The target is the HicB-like antitoxin of a toxin-antitoxin system from Bacteroidota.

Target sequence: MAKKFLTANYNDGDHNVKVGLTLILWEEDNVFYQYSPELDLTGYGKTKNEAEESFQYVLQDFIKYTLHKGTIFEELERLGWTTNKKKKRLHAPGEEQLLEDNETYKELINMPGILRSTTDFALSL

Starting minibinder: QRRFESFEELRDLLEEFAERKSRRAGRLMLSYLEQLARLSGGDEEEALVRFYRVFGEPVRAFREELR

Modelled complex:
């Protein structure tokens, strides 16, 4: 059976792609940060909850804006993603690539006290 | 009452933030500002408005510390 999730948008322009992200939460100088190395996006807040909410705003803003402008594939490629615009496929940079290419990620994973998690979001390509 | 700085003034302030307060946070804010500028096709005013909406509070707080 074909992989319908990645090919769901072949014939009707209706396309949803699910993407997984790494999230790193840390506290510095009584401020919380929520960071996705795959997107190089950061949320900020005085509490953990505020930082998470800020991150969600930044994430949704990035997605909405790049989809509206038609630049999402270009921006993801700049961030090290592998994309195929014709097939509507996205592949985030993996752990090894992030450790090699993202200085912020490299520093963060060596910090004590970080909280690491994952999240998914959906794109309508 | 000042509301926000020019694009160049903000970039300079964020570089100072990175040097004096938090290298990581400053770098992340600078990266975001540059991304917003790219996304807006070089429209610096649009980039500033969108940046300030997210990080305006820490920028204002840091500016007050420098006074």
């Amino acid at each position: 059976m074909a992989k319908k999730f990645l090919t769901a948008n072949y014939n009707d322009g209706d396309h949803n792609v699910k993407v997984g992200l790494t999230l790193i939460l840390w506290e510095e100088d009584n401020v919380f940060y929520q960071y996705s190395p795959e997107l190089d996006l950061t949320g900020y807040g005085k509490t953990k909850n505020e930082a998470e909410e800020s991150f969600q705003y930044v994430l949704q803003d990035f997605i909405k804006y790049t989809l509206h402008k038609g630049t999402i594939f270009e921006e993801l490629e700049r961030l090290g993603w592998t994309t195929n615009k014709k097939k509507k496929r996205l592949h985030a940079p993996g752990e090894e690539q992030l450790l090699e290419d993202n200085e912020t990620y490299k520093e963060l994973i060596n910090m004590p006290g970080i909280l690491r998690s994952t999240t998914d979001f959906a794109l309508s390509l | 009452q000042r509301r926000f700085e020019s694009f160049e003034e903000l970039r300079d302030l964020l570089e100072e933030f990175a040097e004096r307060k938090s290298r990581r946070a400053g770098r992340l804010m600078l990266s975001y500002l540059e991304q917003l500028a790219r996304l807006s096709g070089g429209d610096e005013e649009e980039a500033l408005v969108r940046f300030y909406r997210v990080f305006g509070e820490p920028v204002r707080a840091f500016r007050e510390e420098l006074r």

All structures and binding outcomes here are predictions drawn from a modeled interface, not measurements.

## Candidate 1

The substitution Q35→N falls in binder helix 2, where the glutamine rests against target F62. Is predicted binding preserved?

No, it is reduced. Asparagine leaves F62 and only grazes target D40 and R78, while binder Y32 loses target L41. The shorter side chain probably cannot reach the aromatic ring. The starting design remains the baseline.

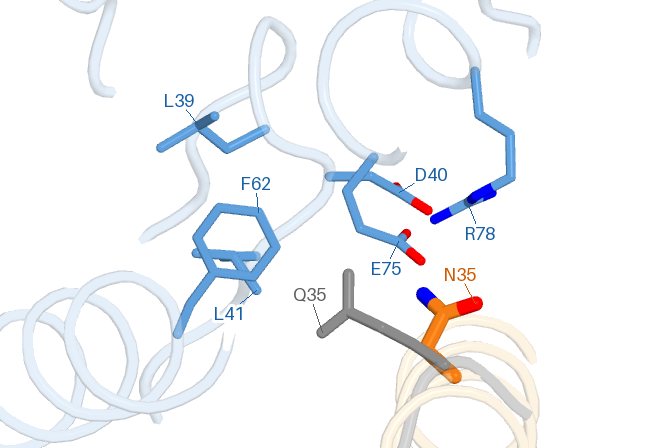
Q35→N near target D40, F62 and R78, with the old side chain gray, the new one orange and target residues blue. Dashes in these pictures mark polar contacts in a single prediction; only those that persist from model to model count as bonds in the text.

## Candidate 2

Binder R38, in helix 2, forms a salt bridge with target E75 and lies against target R78 despite their like charges. How does R38→W change predicted affinity?

It lowers it sharply. Tryptophan packs against target E74, E75 and R78, but the salt bridge is gone. A bulky, neutral ring seems a poor substitute for a flexible, positive side chain on this charged patch. The baseline stands.

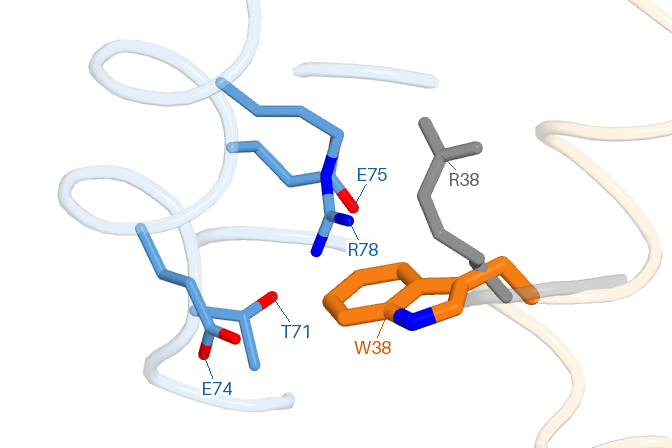
R38→W beside target E74, E75 and R78.

## Candidate 3

Binder P58, in helix 3, sits against Y44 on a target strand. Is the P58→R variant expected to keep, gain or lose binding?

It is likely to gain binding. Arginine still packs on target Y44 and adds a backbone hydrogen bond with it, a hydrogen bond to target Y33 and a salt bridge with target D29. The longer side chain probably helps by covering surface that proline cannot reach, and removing a proline may also ease the helix. P58→R enters the baseline.

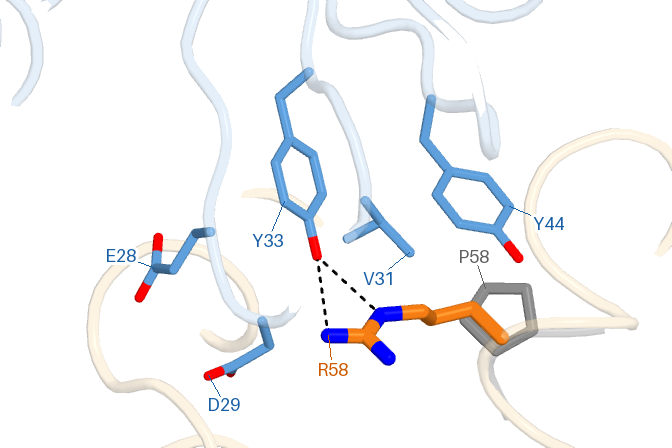
P58→R with target D29, Y33 and Y44.

## Candidate 4

Binder M29, in helix 2, has no lasting contact with the target. What is the predicted effect of M29→L on binding?

None. Leucine does not engage the target either, and trading one helix-friendly hydrophobic residue for another presumably disturbs little. The baseline keeps M29.

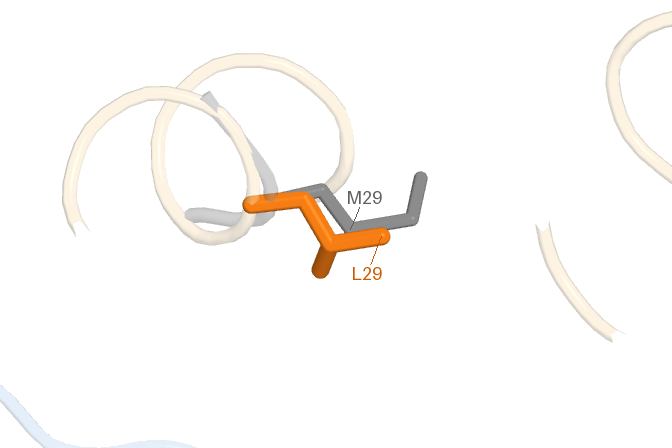
M29→L, with no target residue near enough to be drawn.

## Candidate 5

Binder Y32, in helix 2, packs against L41 on a target strand and V58 on a target helix. Does Y32→I improve the modeled fit at the interface?

No, predicted binding worsens greatly, and the binder shifts on the target. Isoleucine lies against target Y33, T42 and Y44 instead. Binder Q35, L39 and V54 find new partners, but binder S22, R24 and A25 lose their hold on target E28, W26 and Y33, respectively. The large ring probably seats the binder between strand and helix in a way that a short, branched side chain cannot. Y32 stays.

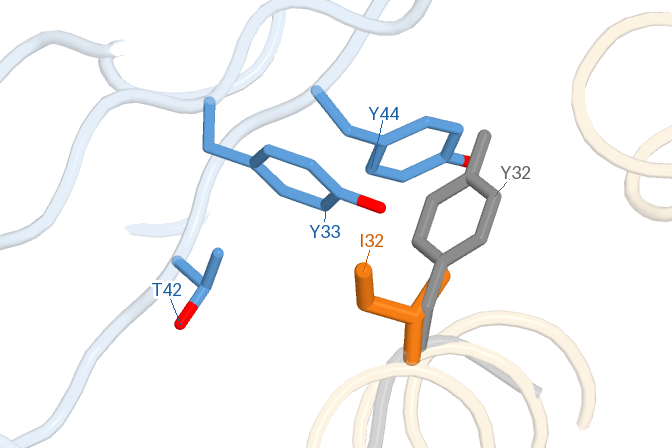
Y32→I near target Y33, T42 and Y44, with the old binder overlaid on the new pose.

## Candidate 6

Binder Q35 leans on target F62 in the baseline. Does Q35→W compromise predicted recognition of the target?

No, recognition is essentially unaffected. Tryptophan also packs on F62. Elsewhere, binder R27 moves its salt bridge from target E107 to D40, and binder R24 picks up target T104. Set beside the asparagine result, this suggests that reaching F62 matters more than having an amide. With no clear gain, Q35 is retained.

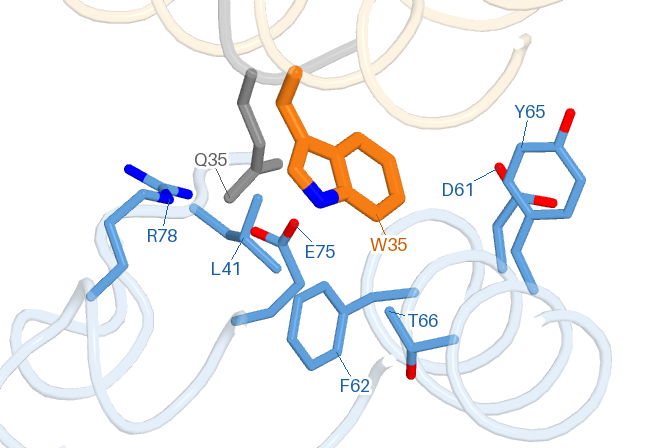
Q35→W with target F62 and neighbors including L41, Y65 and R78.

## Candidate 7

Binder R58 pairs with target D29, hydrogen-bonds to target Y33 and lies along target Y44. Is predicted binding preserved in the R58→F variant?

Yes, essentially preserved. Phenylalanine packs on both tyrosines and keeps the backbone hydrogen bond with Y44, though the salt bridge disappears and binder F55 loses target T42. Aromatic packing apparently makes up for the polar contacts, so the advantage over proline need not come from charge. The baseline keeps arginine.

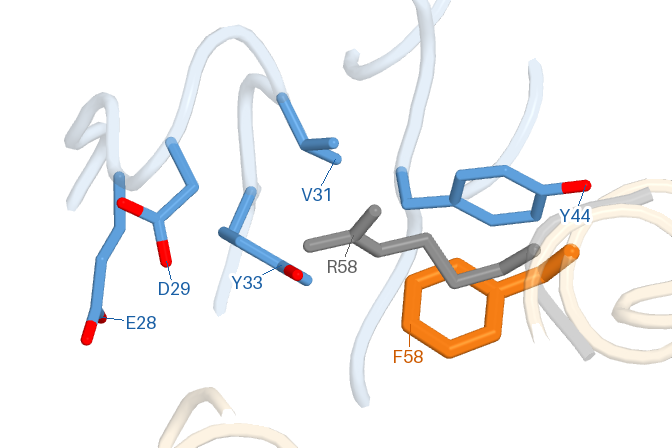
R58→F beside target D29, Y33 and Y44.

## Candidate 8

Binder A25, early in helix 2, sits against target Y33. What does A25→Y do to predicted affinity?

It lowers it by a wide margin. The new tyrosine touches target Y33 and Y44, and binder L39 gains a backbone hydrogen bond with target Y65, but binder R58 loses its hydrogen bond to Y33. The ring probably crowds a spot where alanine allows a close approach and leaves room for R58. A25 stays.

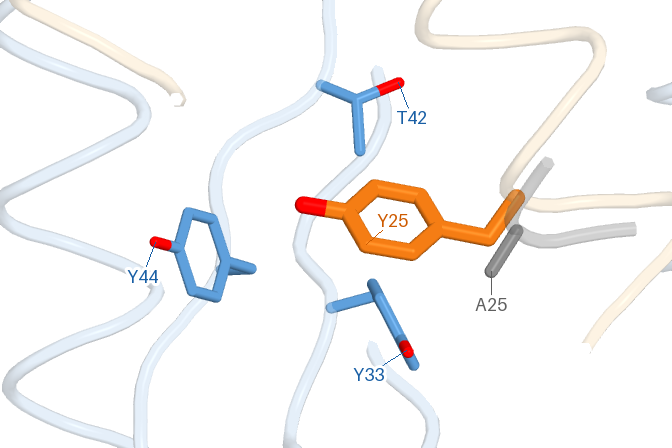
A25→Y with target Y33, T42 and Y44.

## Candidate 9

Binder F55, in helix 3, covers target strand residues T42 and Y44. Should the F55→M variant be expected to keep, gain or lose binding?

It is likely to lose binding. Methionine holds Y44 but not T42. Binder Y32 also loses target L41, while binder L39 gains a backbone hydrogen bond with target Y65. These contacts do not settle the cause, though methionine's flexibility may make it a less steady packing partner. The baseline is unchanged.

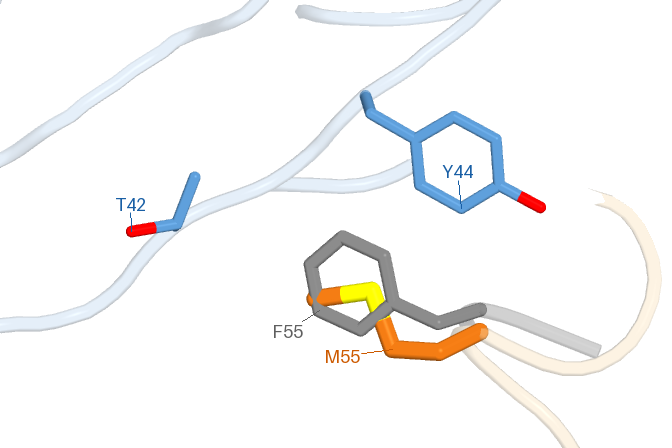
F55→M against target T42 and Y44.

## Candidate 10

Binder S22, in the loop before helix 2, hydrogen-bonds to target E28. What verdict describes the predicted binding consequence of S22→D?

None. The hydrogen bond gives way to a negative charge close to E28. Binder R24 loses target M111, and binder R27 gains a salt bridge with target E103. That new pair may offset the repulsion, or the loop may simply contribute little. Serine is kept.

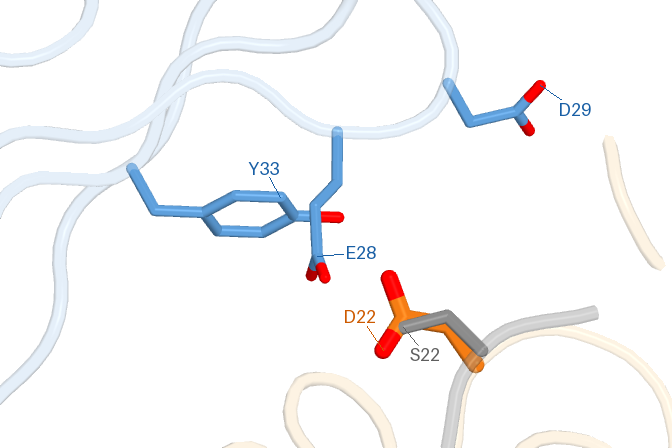
S22→D near target E28, D29 and Y33.

## Candidate 11

The baseline still has binder F55 over target T42 and Y44. Does F55→V improve modeled complementarity?

No, predicted binding is about the same. Like methionine, valine touches only Y44, and binder Y32 again loses target L41. Hydrogen bonds from binder S22 to target E28 and from binder R58 to target Y44 also go. An aromatic ring thus seems dispensable at 55, but the contacts do not explain why valine fares better than methionine. F55 remains.

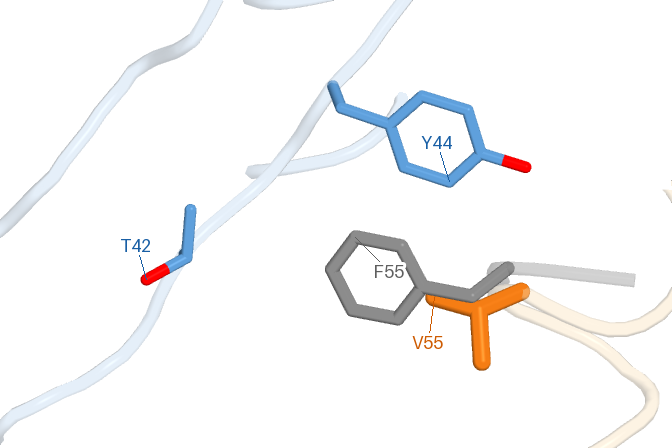
F55→V against target T42 and Y44.

## Candidate 12

Binder V54, in helix 3, nestles against Y57 and V58 on a target helix. Does V54→L compromise recognition in the model?

Yes, recognition is predicted to suffer badly. Leucine keeps target V58 but leaves Y57 for Y44, with which it packs and forms a backbone hydrogen bond, while binder R58 loses its own such bond. New polar contacts from binder R27 and L39 do not make up the difference. The site probably suits compact valine and has too little room for a longer side chain. V54 is retained.

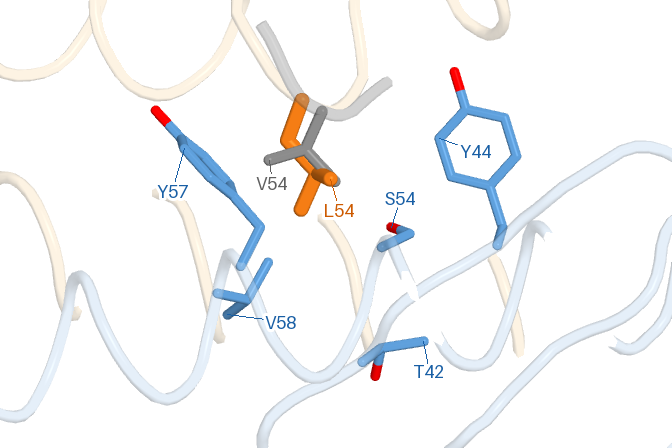
V54→L among target Y44, Y57 and V58.

## Candidate 13

Binder R24, in the first turn of helix 2, packs on target W26, L108 and M111 and forms salt bridges with target E28 and E107. Is predicted binding preserved with R24→P?

It is preserved and improved. Proline touches only target L108, and binder E46 stops packing on target Y65, so the contacts do not account for the gain. Proline is often well suited to the start of a helix, and it may steady this end of the binder while offering L108 a small nonpolar surface. R24→P joins P58→R in the baseline.

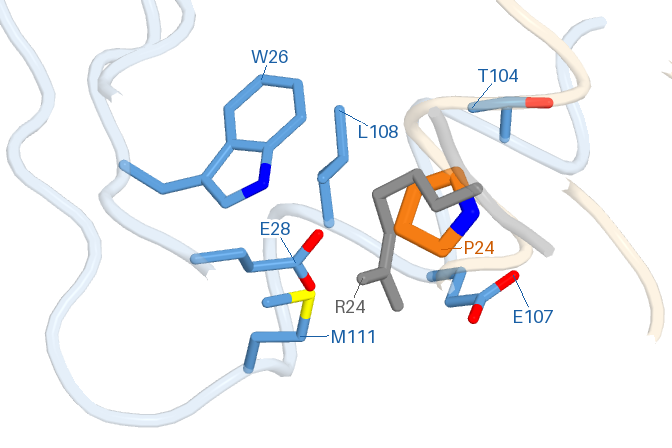
R24→P near target W26, E28, E107, L108 and M111.

## Candidate 14

Binder E46, in helix 3, hydrogen-bonds to target Y65. How does E46→P change predicted affinity?

It probably leaves it unchanged. Proline makes no stable contact with the target, which suggests that the hydrogen bond is worth little. Other binder residues, L39 and R50, also contact Y65. The baseline keeps E46.

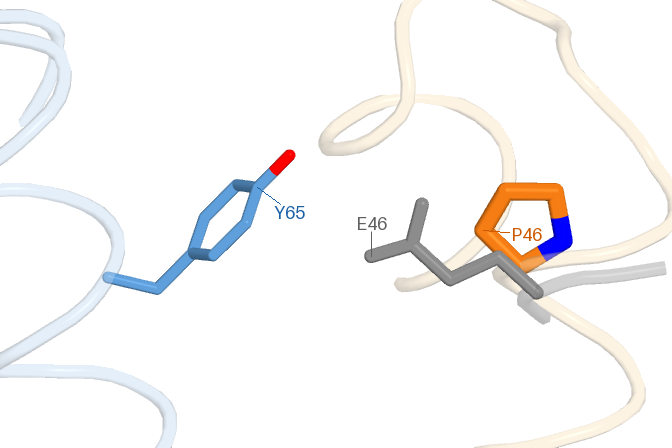
E46→P near target Y65.

## Candidate 15

In the current baseline, binder R27 in helix 2 only brushes target T104. Is the R27→K variant expected to keep, gain or lose binding?

It is likely to keep it. Lysine grazes T104 in the same way and carries the same charge, so the target probably sees little difference. The substitution is not carried forward.

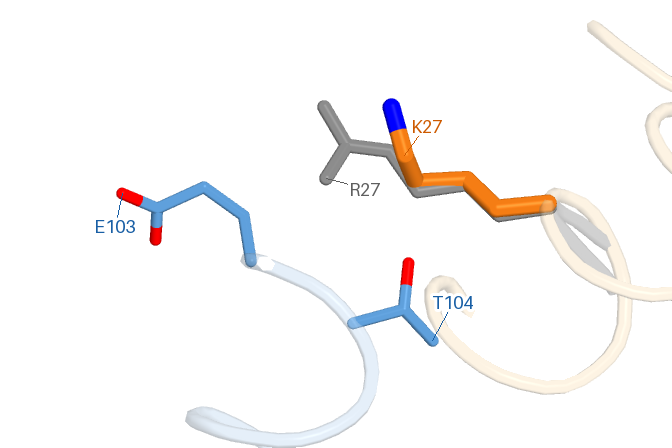
R27→K beside target E103 and T104.

## Candidate 16

Binder R23, at the start of helix 2, now lies against target E107 and forms a salt bridge with it. What effect is R23→S predicted to have on binding?

None. Serine gives up E107, but hydrogen-bonds to target W26 and E28 and packs on W26 and M111. Binder S22 and P24 gain contacts, while binder L28 loses target T42 and binder R53 loses its hydrogen bond to target Y57. Gains and losses appear to cancel, and R23 stays.

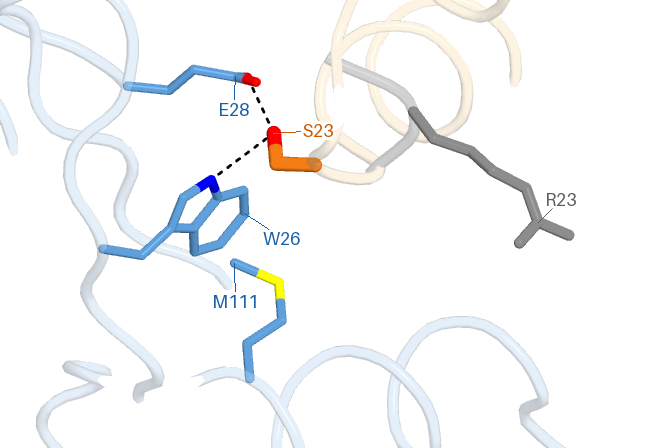
R23→S with target W26, E28 and M111, the old binder overlaid on the new pose.

## Candidate 17

Binder L28, in helix 2, packs against target W26, Y35, T42 and T104. Does L28→A improve the modeled fit?

No, predicted binding is essentially unchanged. Alanine retains target Y35 and T42 while letting go of W26 and T104, and binder R27 settles against target E103. Despite its broad contact, leucine's bulk seems not to be required. The baseline keeps L28.

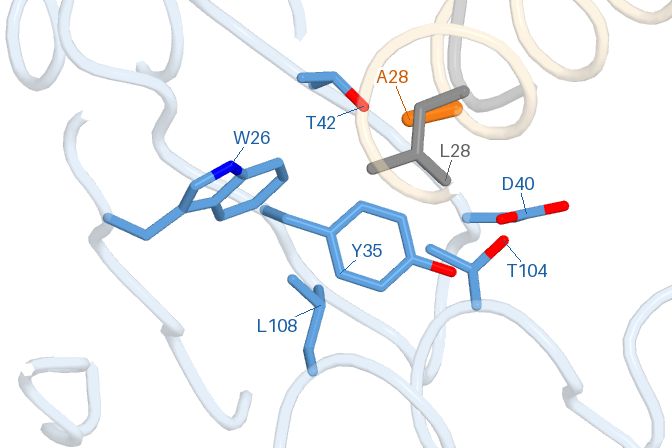
L28→A among target W26, Y35, T42 and T104.

## Candidate 18

Binder Q35 still rests on target F62. Does Q35→L compromise predicted recognition?

No, recognition is about the same. Leucine packs on F62, although binder L39 loses its own contact with that ring. Glutamine, tryptophan and leucine all touch F62 and fare alike, whereas asparagine misses it and fares worse, which points to that packing as this position's role. Q35 is kept.

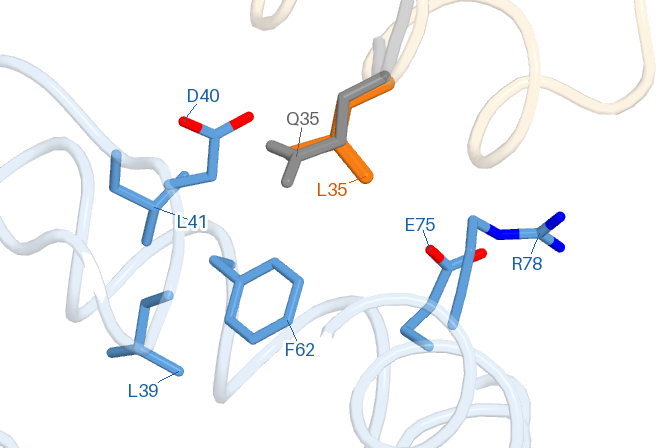
Q35→L near target L41, F62 and R78.

## The resulting design

The best design overall is candidate 13, which carries R24→P + P58→R. Its predicted binding is far better than that of the starting design, and its interface is modeled with confidence.

Final sequence: QRRFESFEELRDLLEEFAERKSRPAGRLMLSYLEQLARLSGGDEEEALVRFYRVFGERVRAFREELR

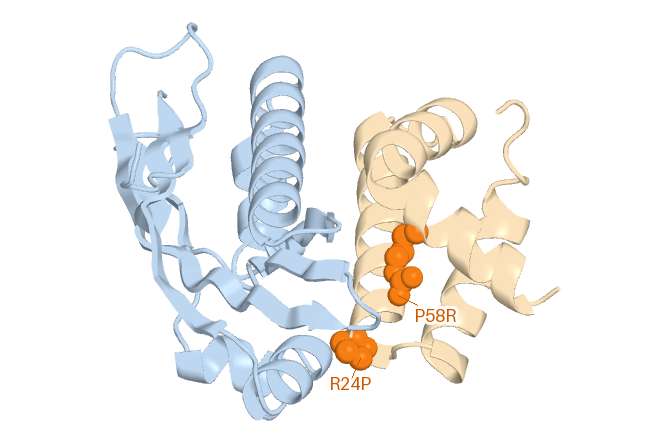
The whole final complex, with the target pale blue, the binder pale orange and the side chains that differ from the start as orange spheres.

## What this target wants

The predictions favor a binder whose helices 2 and 3 fit closely against the target's strands and neighboring helices. The most sensitive binder positions tested are 25, 32, 38 and 54. They favor a small alanine at 25 against target Y33, a large tyrosine ring at 32 between target L41 and V58, a positive arginine at 38 facing target E75, and a compact valine at 54 against target Y57 and V58. Each was tested with a single alternative, so other residues may also fit.

The predicted gains come from proline at binder position 24, beside target L108, and a large side chain at 58 that reaches target Y33 and Y44, whether arginine or phenylalanine. Binder position 35 favors a side chain that packs on target F62, and 55 accepts phenylalanine or valine against target Y44. Binder positions 22, 23, 27, 28, 29 and 46 tolerate the substitutions tried. Binder L39, R50 and R53 contact the target but are untested.

The models argue against added bulk at binder positions 25 and 54, isoleucine at 32, tryptophan at 38, asparagine at 35 and methionine at 55. They also caution against judging a side chain by how much it touches: tyrosine at 25 adds contact and is predicted to bind far worse, while proline at 24 gives up contact and is predicted to bind better.